# Design review: a nanobody against a Terribacillus Mrr domain

The surface under review belongs to a type IV restriction endonuclease Mrr domain-containing protein from Terribacillus saccharophilus. It spans helices, strands and connecting loops, and mixes aromatic and aliphatic side chains with charged ones. The binder is a 126-residue nanobody whose three binding loops are CDR1, CDR2 and CDR3. Every structure here is computed, and every outcome is inferred from those structures without measurement.

Target sequence: MSGHEFEVYLKALFANKGYLVKATPGSGDFGADLIIEKEEKRIAIQAKRYSQPVGVKAVQEVIAVAAMNYYNCTDAWVVSNNTYTKSAVQMAIRTNVQLMDREDLINMILENKSKVSVTL

Starting nanobody: QVQLQESGGGLVQAGGSLRLSCAASERLSKTSVMGWFRQGPGKEREFAAAIGYFGINTYYADSVKGRFTISRDNDKNTVYLQMNSLKPDDTAVYYCAALENTYRVRYFGAEDADYWGQGTQVTVSS

Backbone model:
């Protein structure tokens, strides 16, 4: 699965969770791959399809995008099919960036399949 | 100092449902995790469920998956635990817990929590 295919998959996944998914401009320099909205939250997301743990650079990129007036984001997330380095985790905590790793995605996928029972 | 207050415990028949609530006295950070632990008679306190600030990251102990649902309302500083298909083995004191400054909901040990509630008793009869 390519990085683009990963982004397409994430868009569907967040839409199923009730987020409005917005396209970002096609520039790779700004760090956000998706913008999602729910209620009063507007979230910049950096999606990383890596074969290695995601480093601190991904956190730095999403922070920079979330600070741009053009996007008007309230929050910043990094989402990956892999894990994160210790330095990425430490920076994310200090900057209030939400991280989602492989296991978080797996759990979110499994919960979507079981939501039929929650609709009671 | 943040205080956590549980409510919603009680006596219920096996197969029944209960909804627990836990209100925090003030807003927690966007990197906070809230969750539930439980302690059955003669057992150690064990993890049940956790949820991140945005509500999308959740994690459940294997023993409660598919039966319990955790949710969070940040406008009310409250976390909920919807417990369905209750079994006698679910009988326990349920404790609300919160941990600041973490991104992980996957599991946090009792030693990691910054705040604890006083607990609410859930009793499931046969």
């Amino acid at each position: 699965m390519s990085g683009h295919e990963f982004e397409v998959y994430l868009k569907a996944l967040f839409a199923n969770k009730g987020y409005l998914v917005k396209a970002t401009p096609g520039s790779g320099d700004f760090g956000a791959d998706l913008i999602i909205e729910k209620e009063e939250k507007r979230i910049a997301i950096q999606a990383k399809r890596y074969s290695q743990p995601v480093g601190v650079k991904a956190v730095q990129e999403v922070i920079a995008v979330a600070a741009m007036n053009y996007y008007n984001c309230t929050d910043a997330w990094v989402v990956s099919n892999n894990t994160y380095t210790k330095s990425a985790v430490q920076m994310a905590i200090r900057t209030n960036v939400q991280l989602m790793d492989r296991e978080d995605l797996i759990n979110m996928i499994l919960e979507n399949k079981s939501k039929v029972s929650v609709t009671l | 100092q943040v205080q956590l207050q549980e409510s919603g415990g009680g006596l219920v028949q096996a197969g029944g449902s209960l909804r627990l609530s836990c209100a925090a006295s003030e807003r927690l950070s966007k990197t906070s995790v809230m969750g539930w632990f439980r302690q059955g008679p003669g057992k150690e306190r064990e993890f049940a469920a956790a949820i991140g600030y945005f509500g999308i990251n959740t994690y459940y102990a294997d023993s409660v998956k598919g039966r319990f649902t955790i949710s969070r309302d940040n406008d009310k500083n409250t976390v909920y635990l919807q417990m369905n298909s209750l079994k006698p083995d679910d009988t326990a004191v349920y404790y609300c817990a919160a941990l600041e400054n973490t991104y992980r909901v996957r599991y946090f040990g009792a030693e990691d929590a910054d705040y604890w509630g006083q607990g609410t008793q859930v009793t499931v009869s046969s």

Numbering is sequential along each chain and follows no antibody scheme. Each variant is built from and compared with the parent, meaning the best design so far.

## CDR2 and the target's strands and helices

After binder edits Phe54 to Tyr and Thr58 to Arg in CDR2 and Leu99 to Gln in CDR3, the nanobody shows a large predicted gain in affinity over the starting design. The start has no reliable placement on the target, whereas this variant settles into one.

Tyr54 lies against target Lys41, Asp75, Trp77 and Gln98 and hydrogen-bonds to Asp75. Arg58 forms a salt bridge with target Glu111 and a backbone hydrogen bond to Asn107, although it sits near the like charges of target Lys17 and Lys115. Gln99 makes no steady contact. The added hydroxyl and positive charge plausibly suit the target's acidic groups, but no edit can be credited alone. All three carry forward in the new parent.

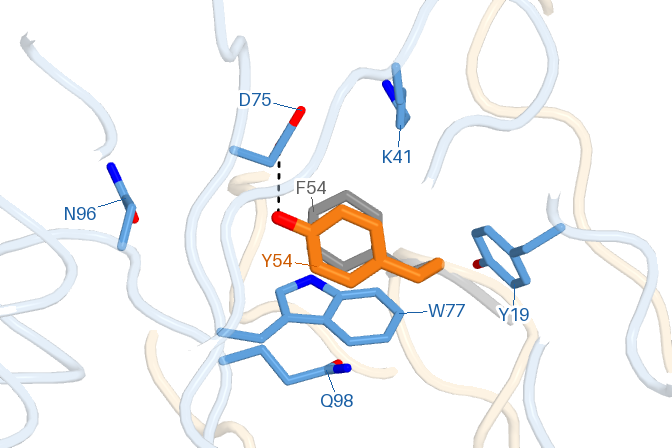
Binder Phe54 to Tyr near target Lys41, Asp75, Trp77 and Gln98, with the old side chain gray, the new one orange and target residues blue. Dashes in these pictures mark polar contacts in a single prediction; the text counts only contacts that most of the models share.

For the variant with Ile56 to Leu, Tyr59 to Ile and Asn101 to Asp, predicted binding strength shrinks sharply. In the parent's CDR2, Ile56 nestles among target Phe14, Lys17, Tyr19, Trp77 and Met108, a largely hydrophobic patch, while Tyr59 hydrogen-bonds to target Asp104 and rests on Asn107. Asn101, in CDR3, grazes target Ile93. The variant has no dependable pose, perhaps because leucine branches differently and isoleucine lacks tyrosine's hydroxyl.

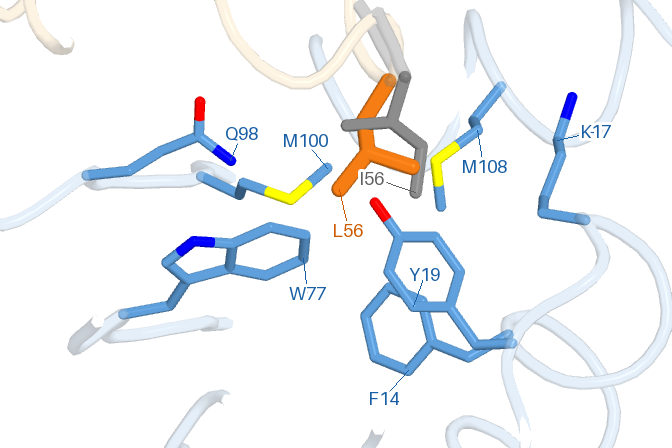
Binder Ile56 to Leu, laid onto the parent's pose, among target Phe14, Tyr19, Trp77 and Met108.

## The CDR1 edge

Predicted binding by the Ser29 to Phe variant trails far behind the parent's. Binder Ser29 only brushes target Asn96, yet with phenylalanine the nanobody has no clear placement. The ring may crowd this edge or reshape CDR1, but so faint a contact does not explain the loss.

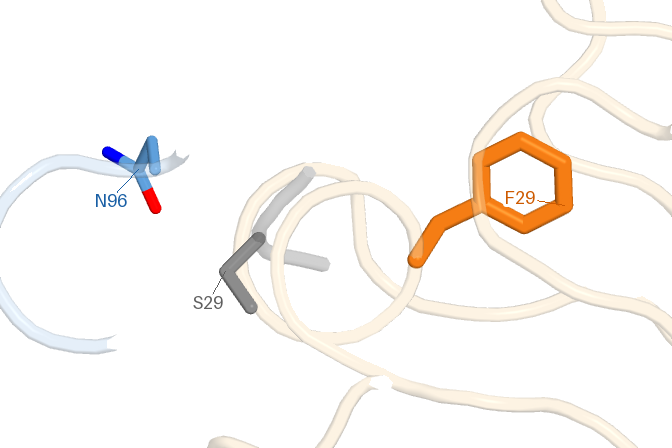
Binder Ser29 to Phe, laid onto the parent's pose, beside target Asn96.

## The acidic stretch from target Asp101 to Glu111

The variant with Asn57 to Thr, Tyr59 to Asn and Asn101 to Ser is expected to bind far more weakly than the parent. Binder Asn57, in CDR2, skims target Gln98, Met100 and Asp104, so Tyr59 has the firmest contacts of the three replaced residues. Losing its reach to target Asp104 may contribute, but the variant offers no trustworthy pose to check.

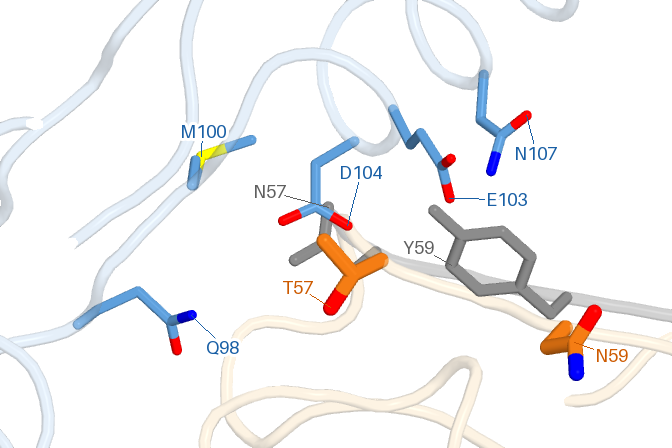
Binder Asn57 to Thr and Tyr59 to Asn near target Met100, Asp104 and Asn107.

After Arg58 to Lys, Tyr59 to Leu and Arg106 to Lys, the binder shows a large loss in modelled affinity relative to the parent. Arg106, in CDR3, forms salt bridges with target Asp101 and Asp104 and lies against Glu103. The lysines preserve both positive charges, yet no settled pose remains. Lysine is shorter than arginine and offers fewer hydrogen bonds, which may matter here, as may the simultaneous loss of Tyr59.

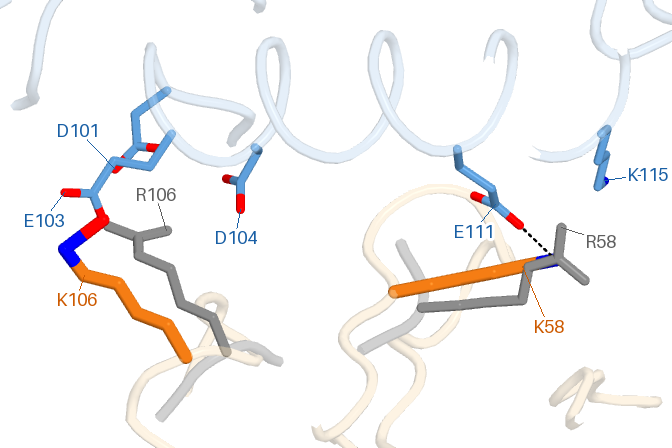
Binder Arg106 to Lys and Arg58 to Lys near target Asp101, Asp104 and Glu111.

For the variant with Tyr59 to Asn, Asn101 to His and Arg106 to Ser, computed binding strength shrinks, though a pose survives. Asn59 loses the hydrogen bond to target Asp104 and scarcely reaches Asn107. Ser106 still meets target Glu103 but has no salt bridges, and binder Lys30 loses its hydrogen bond to the backbone of target Thr74.

In return, His101 sits against target Ile93, binder Asn57 against target Met100, and binder Tyr103 against target Tyr84 and Asp101. Arg58 is also no longer close to target Lys17. The added packing apparently fails to repay the lost polar bonds.

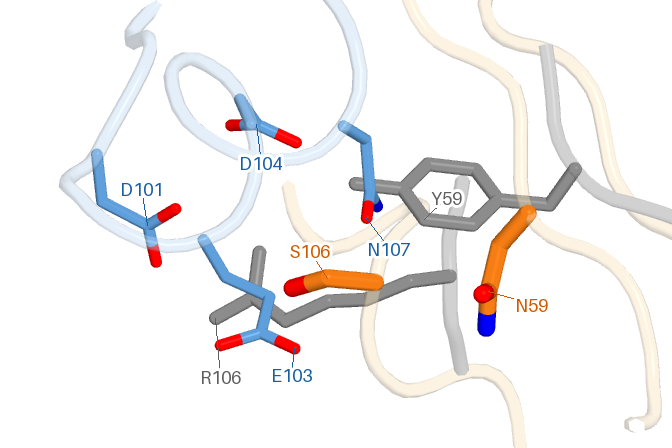
Binder Arg106 to Ser and Tyr59 to Asn near target Asp101, Glu103, Asp104 and Asn107.

## Around target Asp75 and Trp77

Predicted binding by the variant with Lys30 to Tyr, Tyr54 to Phe and Ile56 to Tyr falls far short of the parent's. Besides bonding to target Thr74, Lys30 in CDR1 forms a salt bridge with Asp75 and leans on Asn96. The edits remove both that charge and the hydroxyl of Tyr54, another partner of Asp75, while adding bulk at the hydrophobic patch. Any of these could explain why the placement becomes uncertain.

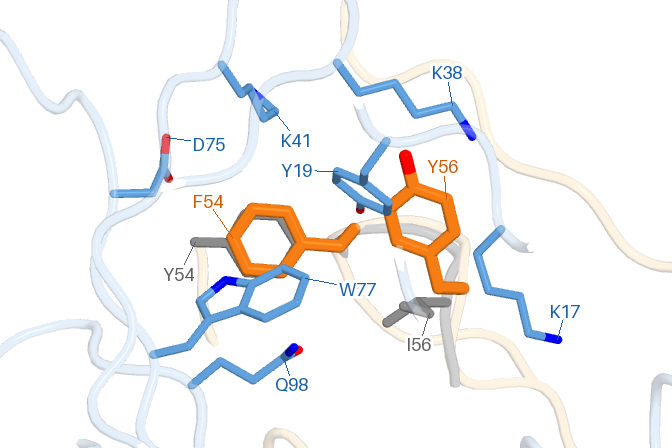
Binder Ile56 to Tyr and Tyr54 to Phe, laid onto the parent's pose, near target Tyr19, Asp75 and Trp77.

## CDR3 beside target Val89 and Ile93

The Tyr103 to Leu variant is expected to bind much more weakly than the parent. Binder Tyr103 rests on target Val89 and Leu99, and leucine yields no reliable pose. Because this edit stands alone, it suggests that hydrophobicity is insufficient and that tyrosine's reach or flat ring matters.

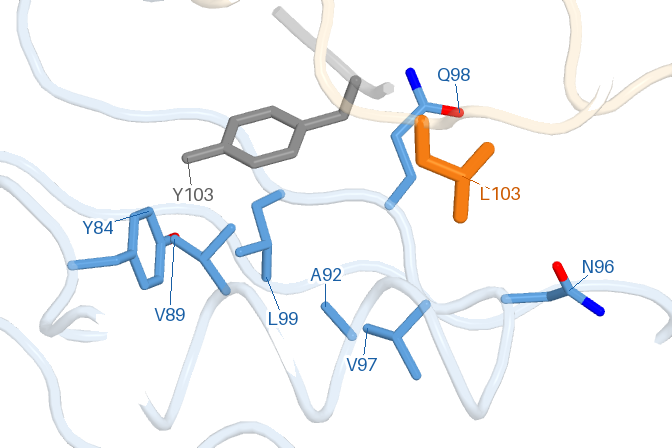
Binder Tyr103 to Leu near target Tyr84, Val89 and Leu99.

After Asn101 to Leu, the binder shows a large predicted loss in affinity relative to the parent. Leucine might seem a natural partner for target Ile93, which Asn101 only grazes, but the variant has no convincing placement. The contacts do not explain this, particularly since an earlier variant keeps a pose with histidine here.

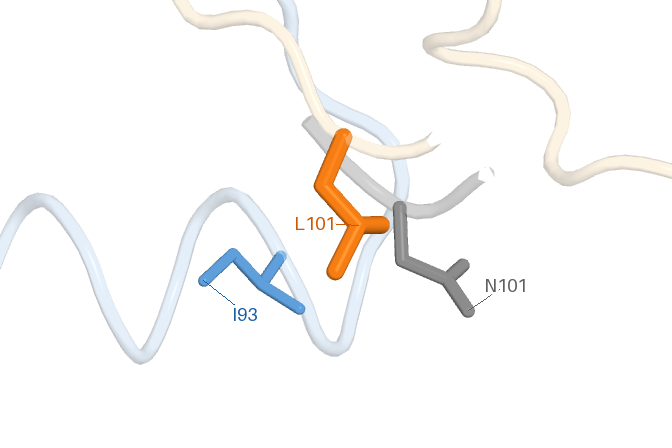
Binder Asn101 to Leu beside target Ile93.

## The hydrophobic patch and its rim

For the variant with Ile56 to Val, Asn57 to Phe and Tyr103 to Gln, modelled binding strength drops steeply, leaving no dependable pose. Valine offers the hydrophobic patch less surface, phenylalanine adds bulk near target Met100, and glutamine removes the ring beside target Val89. Given the leucine result at binder position 103, losing that tyrosine could be enough.

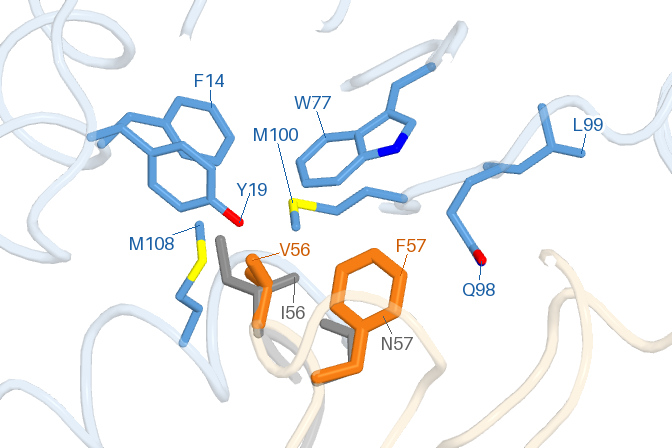
Binder Ile56 to Val and Asn57 to Phe near target Phe14, Trp77, Met100 and Met108.

Computed binding by the variant with Thr31 to Glu, Ile56 to Pro and Arg106 to Ile lags far behind the parent's. Thr31, in CDR1, touches target Asn96 in the parent, while the variant cannot be placed with confidence. Glutamate adds a charge at that contact, proline constrains the CDR2 backbone, and isoleucine cannot form salt bridges with target Asp101 and Asp104. Their effects cannot be separated.

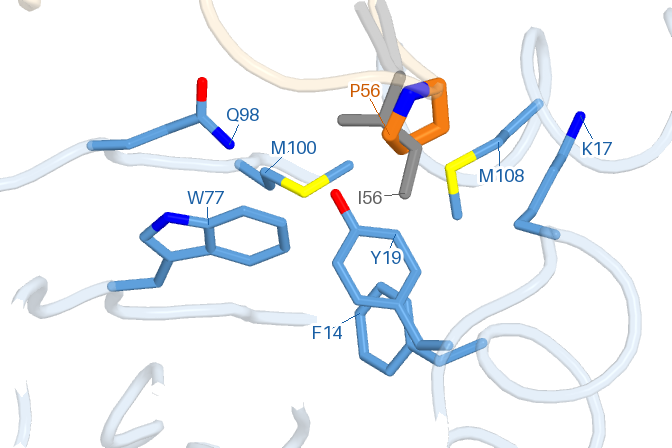
Binder Ile56 to Pro, laid onto the parent's pose, among target Phe14, Tyr19, Trp77 and Met108.

The Tyr54 to Asn variant is expected to bind about on par with the parent. Asn54 gives up target Lys41 and Asp75, but stays against Trp77 and makes a backbone hydrogen bond to Gln98. Binder Tyr53 also comes to rest on Gln98. These contacts seem to compensate, so the hydrogen bond from Tyr54 to target Asp75 appears replaceable. The parent keeps Tyr54.

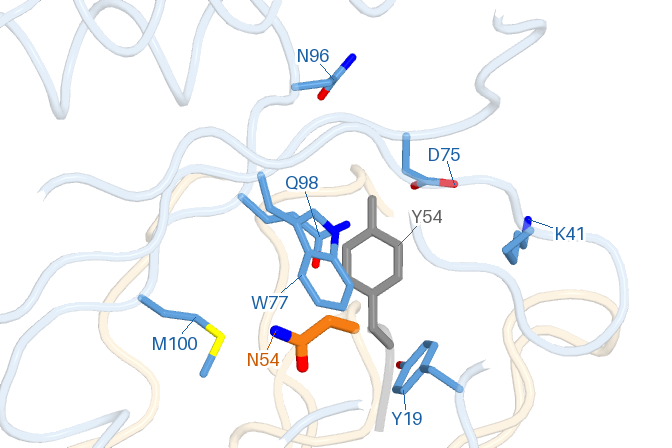
Binder Tyr54 to Asn near target Lys41, Asp75, Trp77 and Gln98.

After Tyr54 to Gly, Tyr59 to Val and Arg106 to Lys, predicted affinity falls far below the parent's, and the pose is unresolved. Glycine leaves no side chain to meet target Trp77, and the other edits alter two partners of target Asp104. Weakening both areas together is a plausible cause.

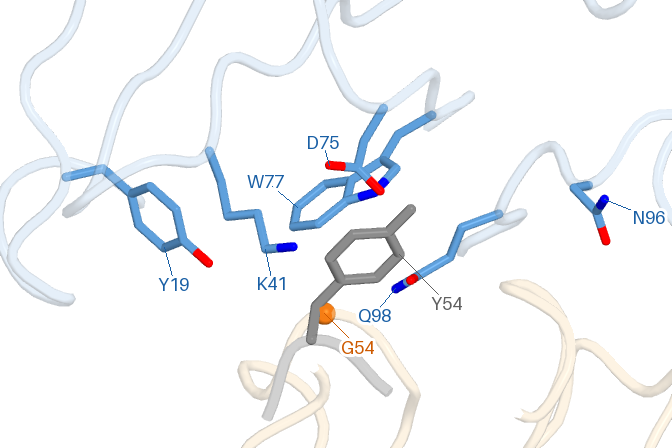
Binder Tyr54 to Gly near target Lys41, Asp75, Trp77 and Gln98.

For the variant with Lys30 to Asn, Tyr54 to Gln and Arg58 to Lys, expected binding strength shrinks greatly, with no secure placement. Asn30 cannot keep the salt bridge to target Asp75, and Lys58 changes the group offered to target Glu111. The tolerance for an amide at binder position 54 points toward these two edits, although glutamine need not behave like asparagine.

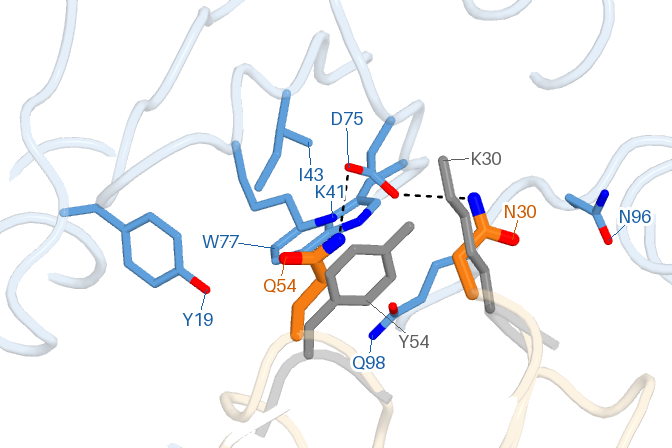
Binder Tyr54 to Gln and Lys30 to Asn near target Asp75, Trp77 and Asn96.

Predicted binding by the Asn57 to Leu variant surpasses the parent's. Where Asn57 only skims target Gln98, Met100 and Asp104, Leu57 fits against Met100, Asp104 and Met108. An aliphatic side chain suits the two methionines and probably extends the hydrophobic contact made by neighboring Ile56. This edit is kept.

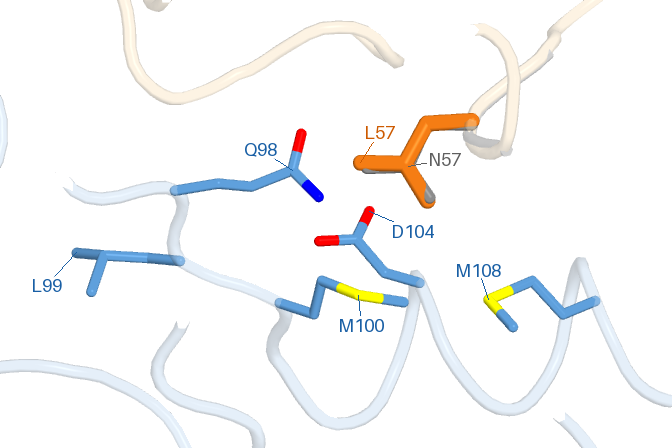
Binder Asn57 to Leu near target Met100, Asp104 and Met108.

## The whole interface

The best design combines Phe54 to Tyr, Asn57 to Leu, Thr58 to Arg and Leu99 to Gln. It has a confidently modelled interface and is predicted to bind far better than the start.

Final nanobody: QVQLQESGGGLVQAGGSLRLSCAASERLSKTSVMGWFRQGPGKEREFAAAIGYYGILRYYADSVKGRFTISRDNDKNTVYLQMNSLKPDDTAVYYCAAQENTYRVRYFGAEDADYWGQGTQVTVSS

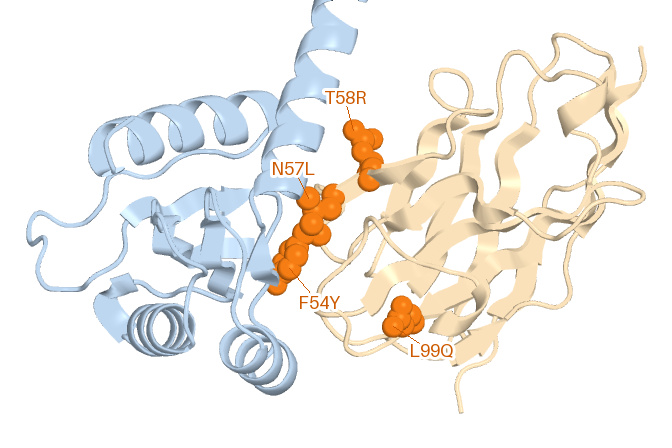
The final complex, with the target pale blue, the binder pale orange and side chains that differ from the start as orange spheres.

The predictions favor an aliphatic center, with binder Ile56 against target Phe14, Tyr19 and Trp77, and Leu57 against target Met100 and Met108. Beside it, binder position 54 accepts tyrosine or asparagine. In CDR3, they favor Tyr103 over leucine against target Val89 and Leu99.

Around this packing, the favored design answers the target's acidic groups: binder Lys30 pairs with Asp75, Arg58 with Glu111, Arg104 with Asp101, and Arg106 with Asp101 and Asp104, while Tyr59 hydrogen-bonds to Asp104. None of these binder residues is edited alone, so their individual worth is uncertain.

The clearest edits to avoid are Ser29 to Phe, Asn101 to Leu and Tyr103 to Leu. Every variant that replaces Ile56, Tyr59 or Arg106 also fares worse, though always with other edits present. A lightly touching position is no guarantee of room for a hydrophobic side chain: of binder positions 29, 57 and 101, the predictions reward the one tried only at 57.